# Editing a minibinder against an archaeal HD domain protein

The binder covers a surface of an archaeal HD domain-containing protein that runs from a tyrosine-bearing loop, across a patch of leucines and isoleucines, to a helix carrying two glutamates.

Target sequence: MLTRERALQILSEVGCSPKIIEHTKAVAQESVRIARQISQSGHKVNTSLVEIGAILHDIGRSHTYGIKHGIEGAQILREKGLEDLTGFAENHLGAGISAEEAERIGLPKKDYLPATLEEKIVTYADNLIRGDEIITFEEAVEELKGELGPDHPSLERFSELREKLRDLGGVD

Starting binder, 67 residues: MSRIYRLMSPIERRLYREGIRAFRAGEYERNRRLFDEVERRFKRRHPEISSNELLNAMVRMQIAGVQ

Co-folded model of the target and the binder:
């Protein structure tokens, strides 16, 4: 397993700014907290994978700050032989986006939806981190409504992520 | 409407929308330069708002397809 230290070093090596690195640390901290709660509730979850996936999820911001940072991040991870981590980068935008949504906005037509429990934890936690500070679920919902619109499917997906994690004992 | 979008100046909004058009036209370098200029101008006027918060809002609005 890649170490936390090595994952942080990789971000620096590819040129992620200190602000991006602080953001990923905050996401990792909240993600690990949720994963530990799920584990303590008796459900299987890979907490080490959650931590590393969270640290590396925004690696594509070394190359772009735009909508392709997930796809670019997955490519960087593949080039480094870290294929097991690509879903954390590729599938995290807007609580996940569908193939139809991706095509409409100019991305390759495929699903970009968090697939594993670990990916779902990181995607959920990422939406709770404003910069490097945690906000409430209710605050996150209001920000997403303003940015995605009240009817965008990713808003519903974000709520569904919360309910799944709540059912597993990871969040209240 | 996004709180971040409400805080953007008219020039920043025009640069952002032009960046979205560049992206749709496949001009990814031009999109990056336009988004960088939005960030530079916005952060000068709002140093209290992190780059991560600004850039996330810009990406989410792009996902929404508004503009």
């Amino acid at each position: 397993m890649l170490t936390r230290e090595r994952a942080l070093q990789i971000l620096s090596e590819v040129g992620c700014s200190p602000k991006i690195i602080e953001h990923t640390k905050a996401v990792a901290q909240e993600s690990v907290r949720i994963a530990r709660q799920i584990s303590q509730s008796g459900h299987k979850v890979n907490t080490s994978l959650v931590e590393i996936g969270a640290i590396l999820h925004d690696i594509g911001r070394s190359h772009t700050y735009g909508i392709k940072h997930g796809i670019e991040g997955a490519q960087i991870l593949r080039e480094k032989g870290l294929e097991d981590l690509t879903g954390f980068a590729e599938n995290h935008l807007g609580a996940g986006i569908s193939a139809e949504e991706a095509e409409r906005i100019g991305l390759p037509k495929k699903d970009y939806l968090p697939a594993t429990l670990e990916e779902k934890i990181v995607t959920y936690a990422d939406n709770l981190i404003r910069g490097d500070e945690i906000i409430t679920f209710e605050e996150a919902v209001e920000e997403l409504k303003g940015e995605l619109g009240p009817d965008h499917p990713s808003l519903e997906r974000f709520s569904e992520l919360r309910e799944k994690l709540r059912d597993l004992g990871g969040v209240d | 409407m996004s709180r971040i979008y409400r805080l953007m100046s008219p020039i920043e909004r025009r640069l952002y929308r032009e960046g979205i058009r560049a992206f749709r036209a496949g001009e990814y370098e031009r999109n990056r330069r336009l988004f960088d200029e939005v960030e530079r101008r916005f952060k000068r006027r709002h140093p209290e708002i992190s780059s991560n918060e600004l850039l996330n809002a810009m990406v989410r609005m792009q996902i929404a397809g508004v503009q």

The binder's fourth helix makes most of the contacts, reaching the target's Tyr65, the nonpolar Ile67, Leu93, Ile97 and Leu148, and the acidic stretch around Glu143 and Glu147. Its second and third helices sit beside target residues His63 to Lys68. All structures and outcomes here are computed predictions, and none has been checked by experiment.

## Variant 1: A57F, M58Y and R60F

Three aromatic replacements enter helix 4. Binder Ala57 rests on target Glu147, while binder Met58 has no steady partner. Binder Arg60 forms a hydrogen bond with target Asn127, a salt bridge with Glu147 and a contact with Leu144.

The combination is predicted to weaken binding, so the starting design stays. Phe60 lies against target Leu144, Glu147 and Leu148, but the other rings only graze the surface. Nonpolar contact probably cannot repay the loss of arginine's polar bonds, though no replacement is isolated.

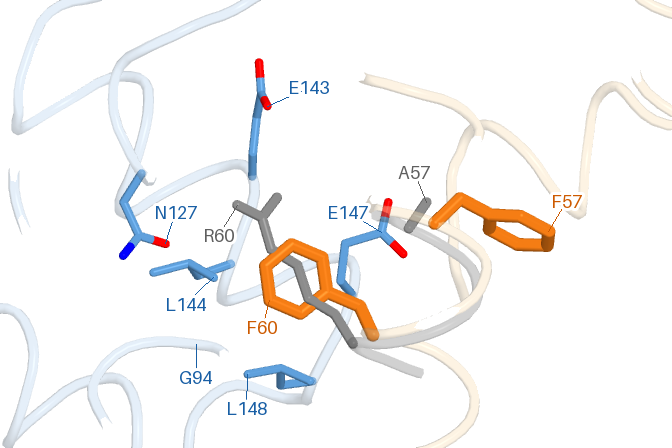
R60F and A57F near target Asn127, Leu144, Glu147 and Leu148, with old side chains gray, new ones orange and target residues blue. Here and below, any dashes link polar atoms that lie close in one sampled model; the text follows the consensus of the predictions, so the two can differ.

## Variant 2: V59P

Binder Val59, within helix 4, sits against target Gly66 and Ile67. Proline here is predicted to weaken binding greatly and is dropped.

No reliable bound arrangement emerges, so there are no new contacts to read. Proline lacks the backbone amide hydrogen that a helix needs, and it may distort the main binding helix.

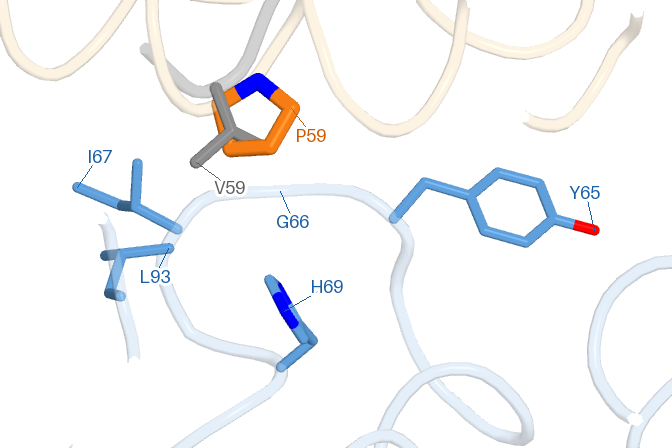
V59P beside target Gly66, Ile67 and His69.

## Variant 3: E18R

This replacement reverses the charge of binder Glu18, a helix 2 residue with no lasting target contact. Predicted binding is essentially unchanged, and glutamate stays. Arginine finds no partner either, which likely explains why the charge matters so little.

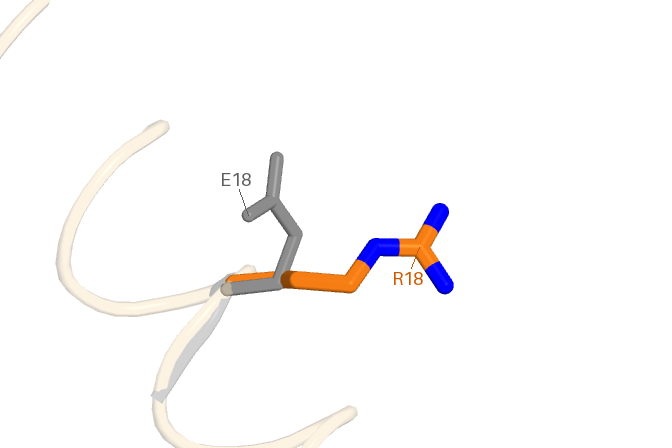
E18R, with no target residue close enough to be drawn.

## Variant 4: R60Q and M61Y

Both helix 4 residues touch target Glu147, and binder Arg60 also reaches target Asn127 and Leu144. The pair of replacements is predicted to weaken binding sharply, and neither is kept.

Gln60 and Tyr61 still lean on target Glu147, but the salt bridge, the Asn127 hydrogen bond and the Leu144 contact disappear. As in variant 1, removing a long, positive side chain from an acidic site is a plausible cause.

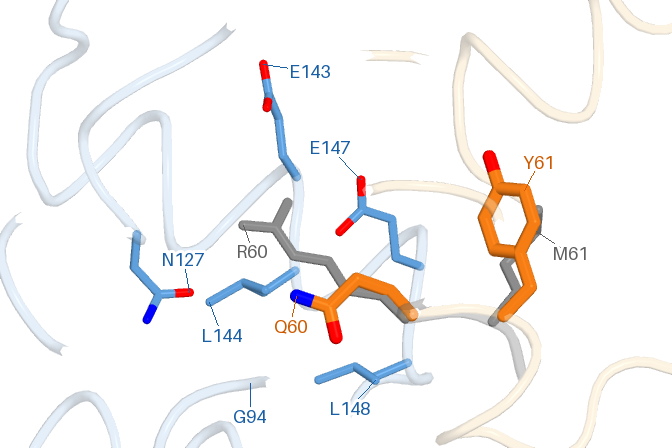
R60Q and M61Y near target Asn127, Leu144 and Glu147.

## Variant 5: M1I and L55F

Binder Met1 only brushes target Gly146, while binder Leu55, in helix 4, lies on target Tyr65. These replacements are predicted to strengthen binding, and both enter the best design so far.

Ile1 remains marginal, and Phe55 keeps the tyrosine contact. Nearby, binder Ser51 now meets target Tyr65, and binder Asn52 hydrogen-bonds to target Arg61. Pairing two aromatic rings seems the likelier source of the gain, though this variant alone cannot separate the replacements.

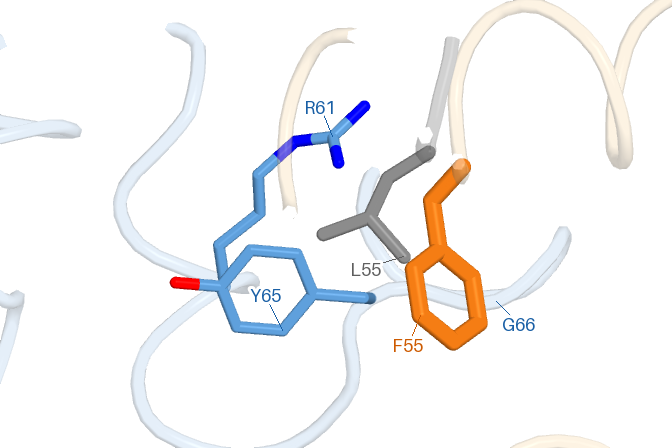
L55F beside target Arg61, Tyr65 and Gly66.

## Variant 6: Q62E and I63L

Near the end of helix 4, binder Gln62 touches target Ile67, and binder Ile63 nestles among target Leu93, Ile97 and Leu148. A large weakening of binding is predicted, so both original residues stay.

The new side chains keep those partners, and the Leu63 backbone adds a hydrogen bond to target His152, although a few contacts elsewhere vanish. The local contacts do not explain so large a loss. A charge beside nonpolar surface, or leucine's different branching, could contribute.

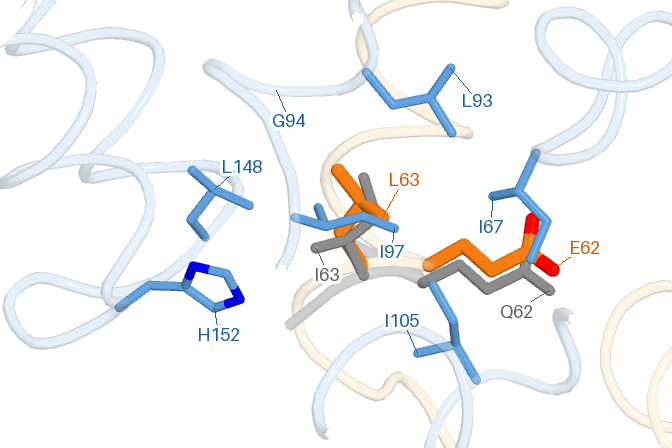
I63L and Q62E among target Ile67, Leu93, Ile97, Leu148 and His152.

## Variant 7: F55Y, R60Q and Q62M

Binder Phe55 and Gln62 rest on target Tyr65 and Ile67 respectively, and binder Arg60 bonds to target Asn127 and Glu147. Replacing all three is predicted to weaken binding severely, and the variant is discarded.

Tyr55 and Met62 keep the same neighbours. Gln60 touches target Leu144 and Glu147 but makes neither of arginine's polar bonds, which again makes position 60 the main suspect.

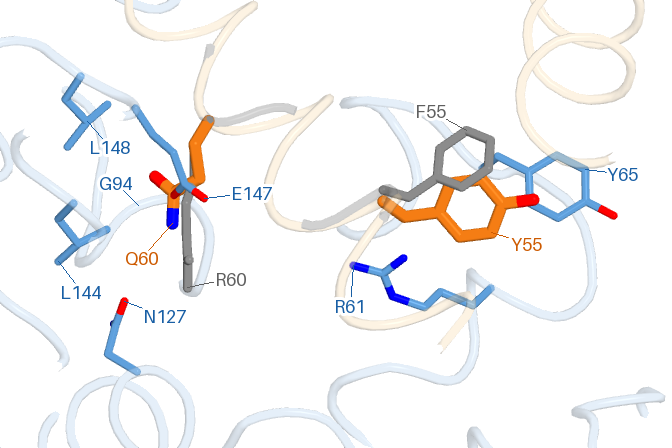
R60Q and F55Y with target Tyr65, Asn127 and Glu147.

## Variant 8: R32K, N52Y and N56F

Binder Arg32, in helix 3, hydrogen-bonds to the backbone of target His63. In helix 4, Asn52 and Asn56 both hydrogen-bond to target Arg61, and Asn52 also touches target Ile20 and His23. Binding is predicted to weaken markedly, so nothing carries forward.

Lys32 loses hold of the target. Tyr52 keeps its neighbours but bonds to target His23 instead, and Phe56 lies against target Arg130. The lost hydrogen bonds and the added bulk are both possible causes.

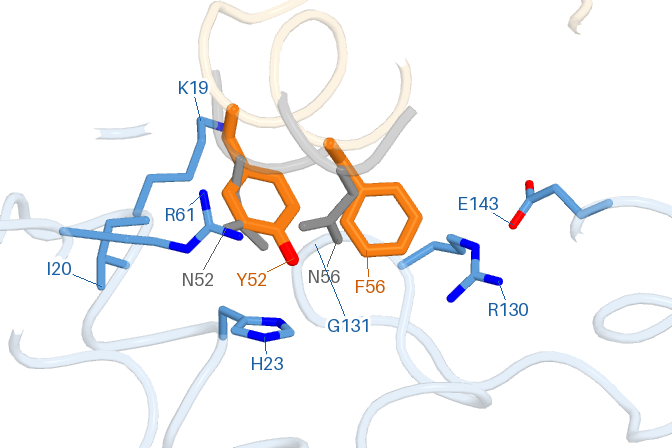
N52Y and N56F near target Ile20, His23, Arg61 and Arg130.

## Variant 9: R32K and A64V

Binder Arg32 holds the backbone of target His63, and binder Ala64, late in helix 4, sits on target Leu148. This pair is predicted to weaken binding greatly and is set aside.

Lys32 touches target His63 without the hydrogen bond, and Val64 still meets target Leu148. Lysine may be a poor substitute for arginine's longer, forked donor group, but valine also favors helices less than alanine and could crowd its site.

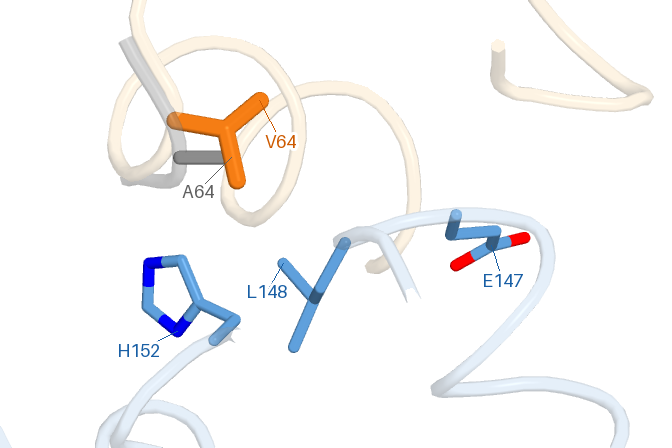
A64V beside target Glu147, Leu148 and His152.

## Variant 10: S51V and V59R

In helix 4, Ser51 touches target Tyr65, and Val59 covers target Gly66 and Ile67. The prediction is for much weaker binding, leaving the best design so far unchanged.

Val51 keeps its contact. Arg59 hydrogen-bonds to the backbone of target Tyr65 and reaches His69, but brings its positive charge close to target Arg61. Binder Asn56 loses its bond to that arginine, and binder Ile63 leaves target Ile97. Repulsion and crowding probably outweigh the added contacts.

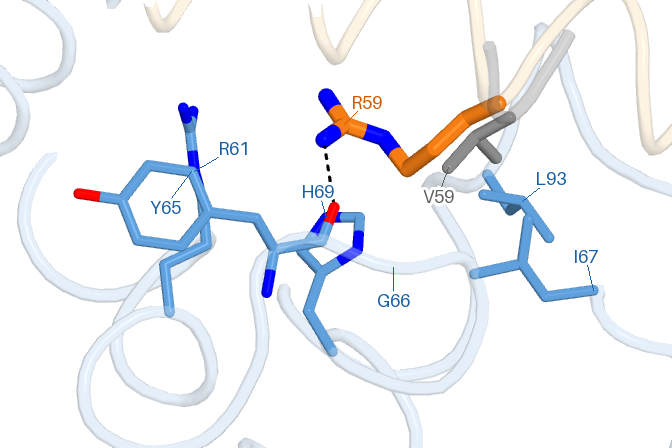
V59R among target Arg61, Tyr65, Ile67 and His69.

## Variant 11: F55L

Binder Phe55, lying on target Tyr65, returns to leucine while Ile1 remains. The reversal is predicted to weaken binding, so phenylalanine stays.

Leucine still touches the tyrosine, but the contacts that binder Ser51 and Asn52 gain in variant 5 are lost. This single replacement supports Phe55 as the source of that improvement, perhaps because the ring seats helix 4 better in this design.

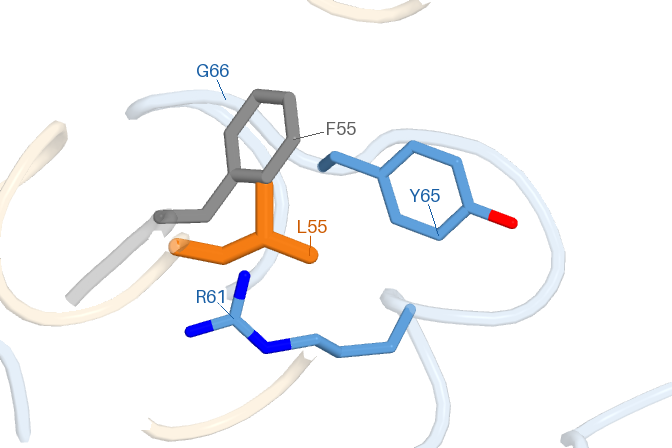
F55L next to target Arg61, Tyr65 and Gly66.

## Variant 12: I1V, F55Y and N56K

Binder Ile1 grazes target Gly146, Phe55 rests on target Tyr65, and Asn56 hydrogen-bonds to target Arg61. The replacements leave predicted binding about level and are not adopted.

Val1 stays peripheral, and Tyr55 touches target Tyr65 and Gly66. Lys56 switches to a salt bridge with target Asp126 and hydrogen bonds with the backbones of Asp126 and Ile129. These new bonds may merely offset the one given up.

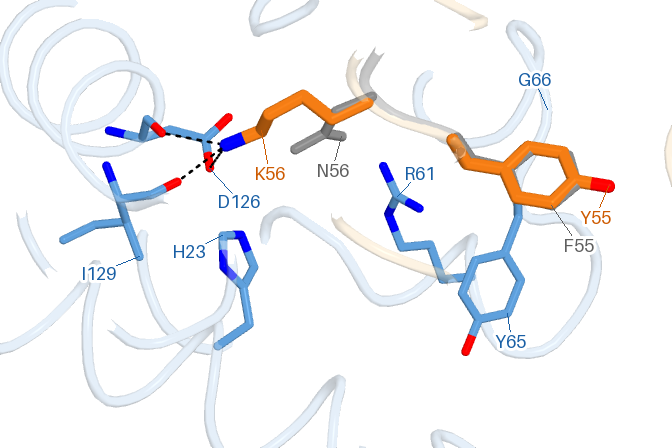
N56K and F55Y with target Arg61, Tyr65, Asp126 and Ile129.

## Variant 13: F23D

Binder Phe23, in helix 2, lies against target Ile67, Lys68 and Gly106. Aspartate is predicted to strengthen binding and joins the best design so far.

Asp23 hydrogen-bonds to target Thr64 and to the backbones of Ile67 and Lys68. Those two residues begin a target helix, where exposed amide groups typically welcome a negative side chain, so the aspartate probably caps it. Binder Arg24 also gains a backbone hydrogen bond to target Lys68, and binder Tyr28 settles against target His63 and Thr64.

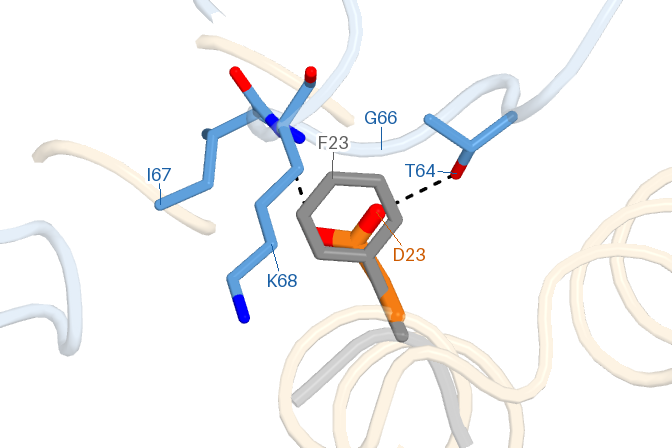
F23D near target Thr64, Gly66, Ile67 and Lys68, with the old binder laid onto the new pose.

## Variant 14: E53Q and F55L

Binder Glu53, in helix 4, touches target Arg130 and sits near the like charge of target Glu143. Binder Phe55 remains on target Tyr65. Little change in binding is predicted, and neither replacement is kept.

Gln53 and Leu55 touch the same residues, and the close approach of negative charges is gone. Either glutamine offsets a cost of leucine, or the ring matters less now that Asp23 is present.

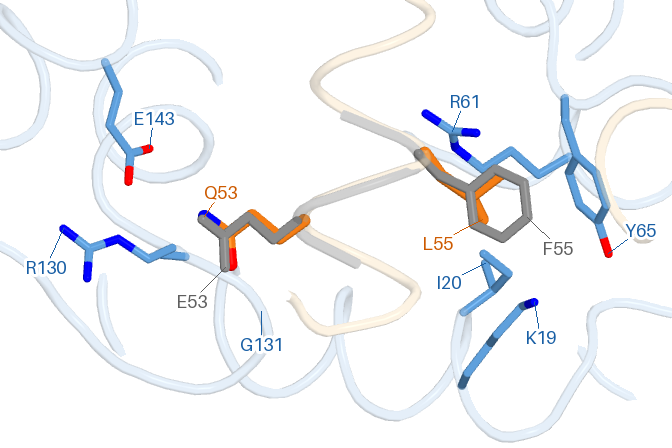
F55L and E53Q near target Tyr65, Arg130 and Glu143.

## Variant 15: N52L and R60F

Binder Asn52 now hydrogen-bonds to target His23 and the Gly131 backbone. Binder Arg60 bonds to target Asn127 and pairs with both Glu143 and Glu147. The two nonpolar replacements are predicted to weaken binding and are dropped.

Leu52 touches target Lys19, His23 and Gly131, while Phe60 covers target Gly94, Leu144, Glu147 and Leu148. Both sites stay occupied, so the missing polar bonds are the likely cost.

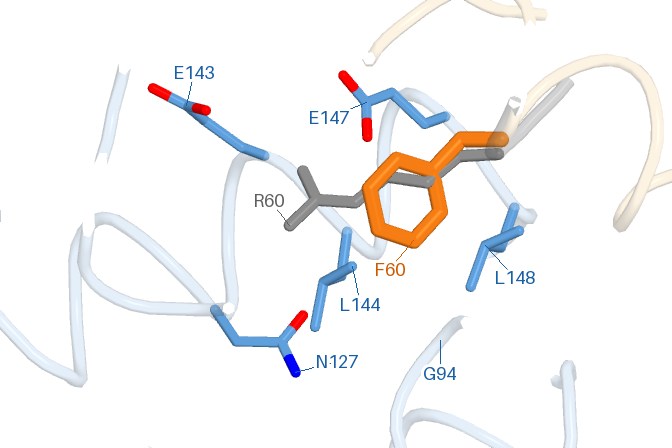
R60F among target Asn127, Glu143, Leu144 and Glu147.

## Variant 16: E53Q

Binder Glu53, against target Arg130 and near Glu143, is now replaced alone. Predicted binding holds roughly steady, and glutamate stays.

Gln53 keeps the arginine contact, and removing the charge brings no evident benefit. This suggests that F55L is also nearly neutral in variant 14, and that the value of Phe55 depends on the rest of the binder.

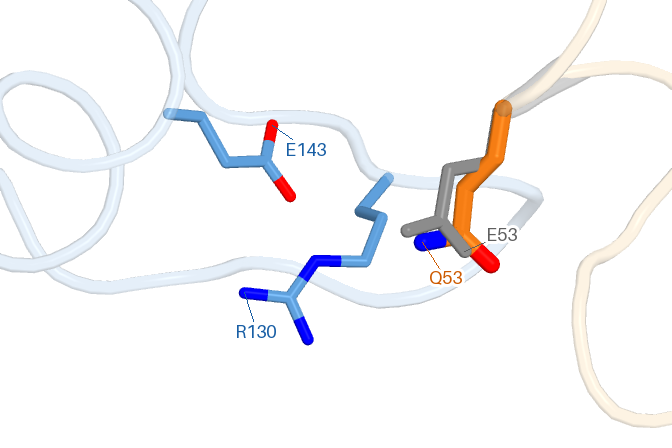
E53Q beside target Arg130 and Glu143.

## Variant 17: I1M, S2G and R13Q

Binder Ile1 skims target Gly146, while Ser2 shares a backbone hydrogen bond with that glycine and touches target Glu147. Binder Arg13, in helix 2, has no steady target partner. Together the replacements are predicted to strengthen binding, and all three are kept.

Met1 and Gly2 make only glancing contact, and Gln13 none that lasts. However, the backbone of binder Arg3 now bonds to target Gly146 and Glu147, and that of binder Ile4 to Glu147, which loses its salt bridge with binder Arg60. Glycine's flexibility may let the start of helix 1 settle onto the target, but its share is not isolated.

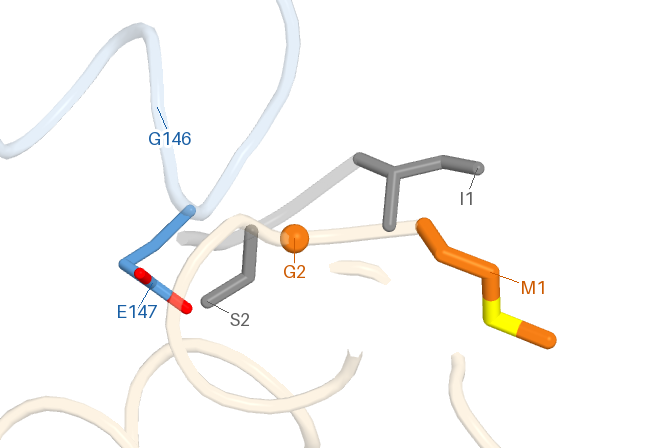
S2G and I1M beside target Gly146 and Glu147.

## The final design and what the target wants

Variant 17 is the overall best and is predicted to bind much more strongly than the starting design. It carries S2G, R13Q, F23D and L55F, with Met1 restored.

Final sequence: MGRIYRLMSPIEQRLYREGIRADRAGEYERNRRLFDEVERRFKRRHPEISSNELFNAMVRMQIAGVQ

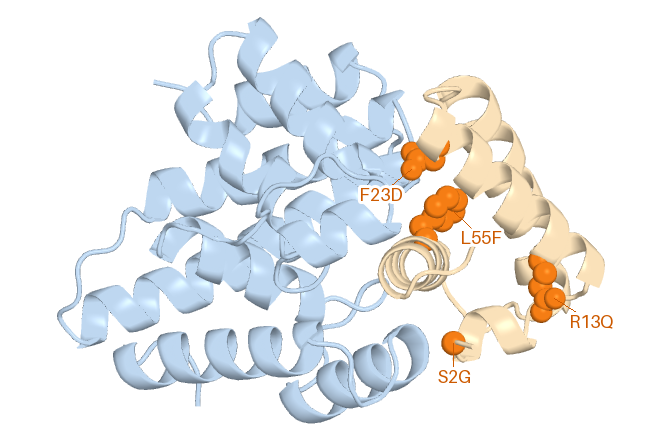
The whole final complex, with the target pale blue, the binder pale orange and side chains that differ from the start as orange spheres.

The predictions favor an unbroken fourth helix with compact nonpolar side chains: binder Val59 against target Ile67 and His69, binder Ile63 among target Leu93, Ile97 and Leu148, and binder Ala64 on target Leu148. Phenylalanine at position 55 suits target Tyr65, although its edge over leucine appears to fade once Asp23 is present.

Around this core, the predictions favor well-placed polar groups. The clearest is binder Asp23, accepting hydrogen bonds at the start of a target helix. Arginine appears preferred at position 60, facing target Asn127 and the glutamates, and at position 32, facing the backbone of target His63. Every variant lacking either arginine has weaker predicted binding, though neither is replaced alone. A flexible N-terminus that offers backbone groups to target Gly146 and Glu147 may also help, while the charges at binder positions 18 and 53 matter little.

The predictions argue against proline at position 59, and probably against a long, positive side chain there. They also disfavor the combinations that trade polar bonds at binder positions 52, 56 and 60 for aromatic or nonpolar bulk, even where the new side chains touch more of the target.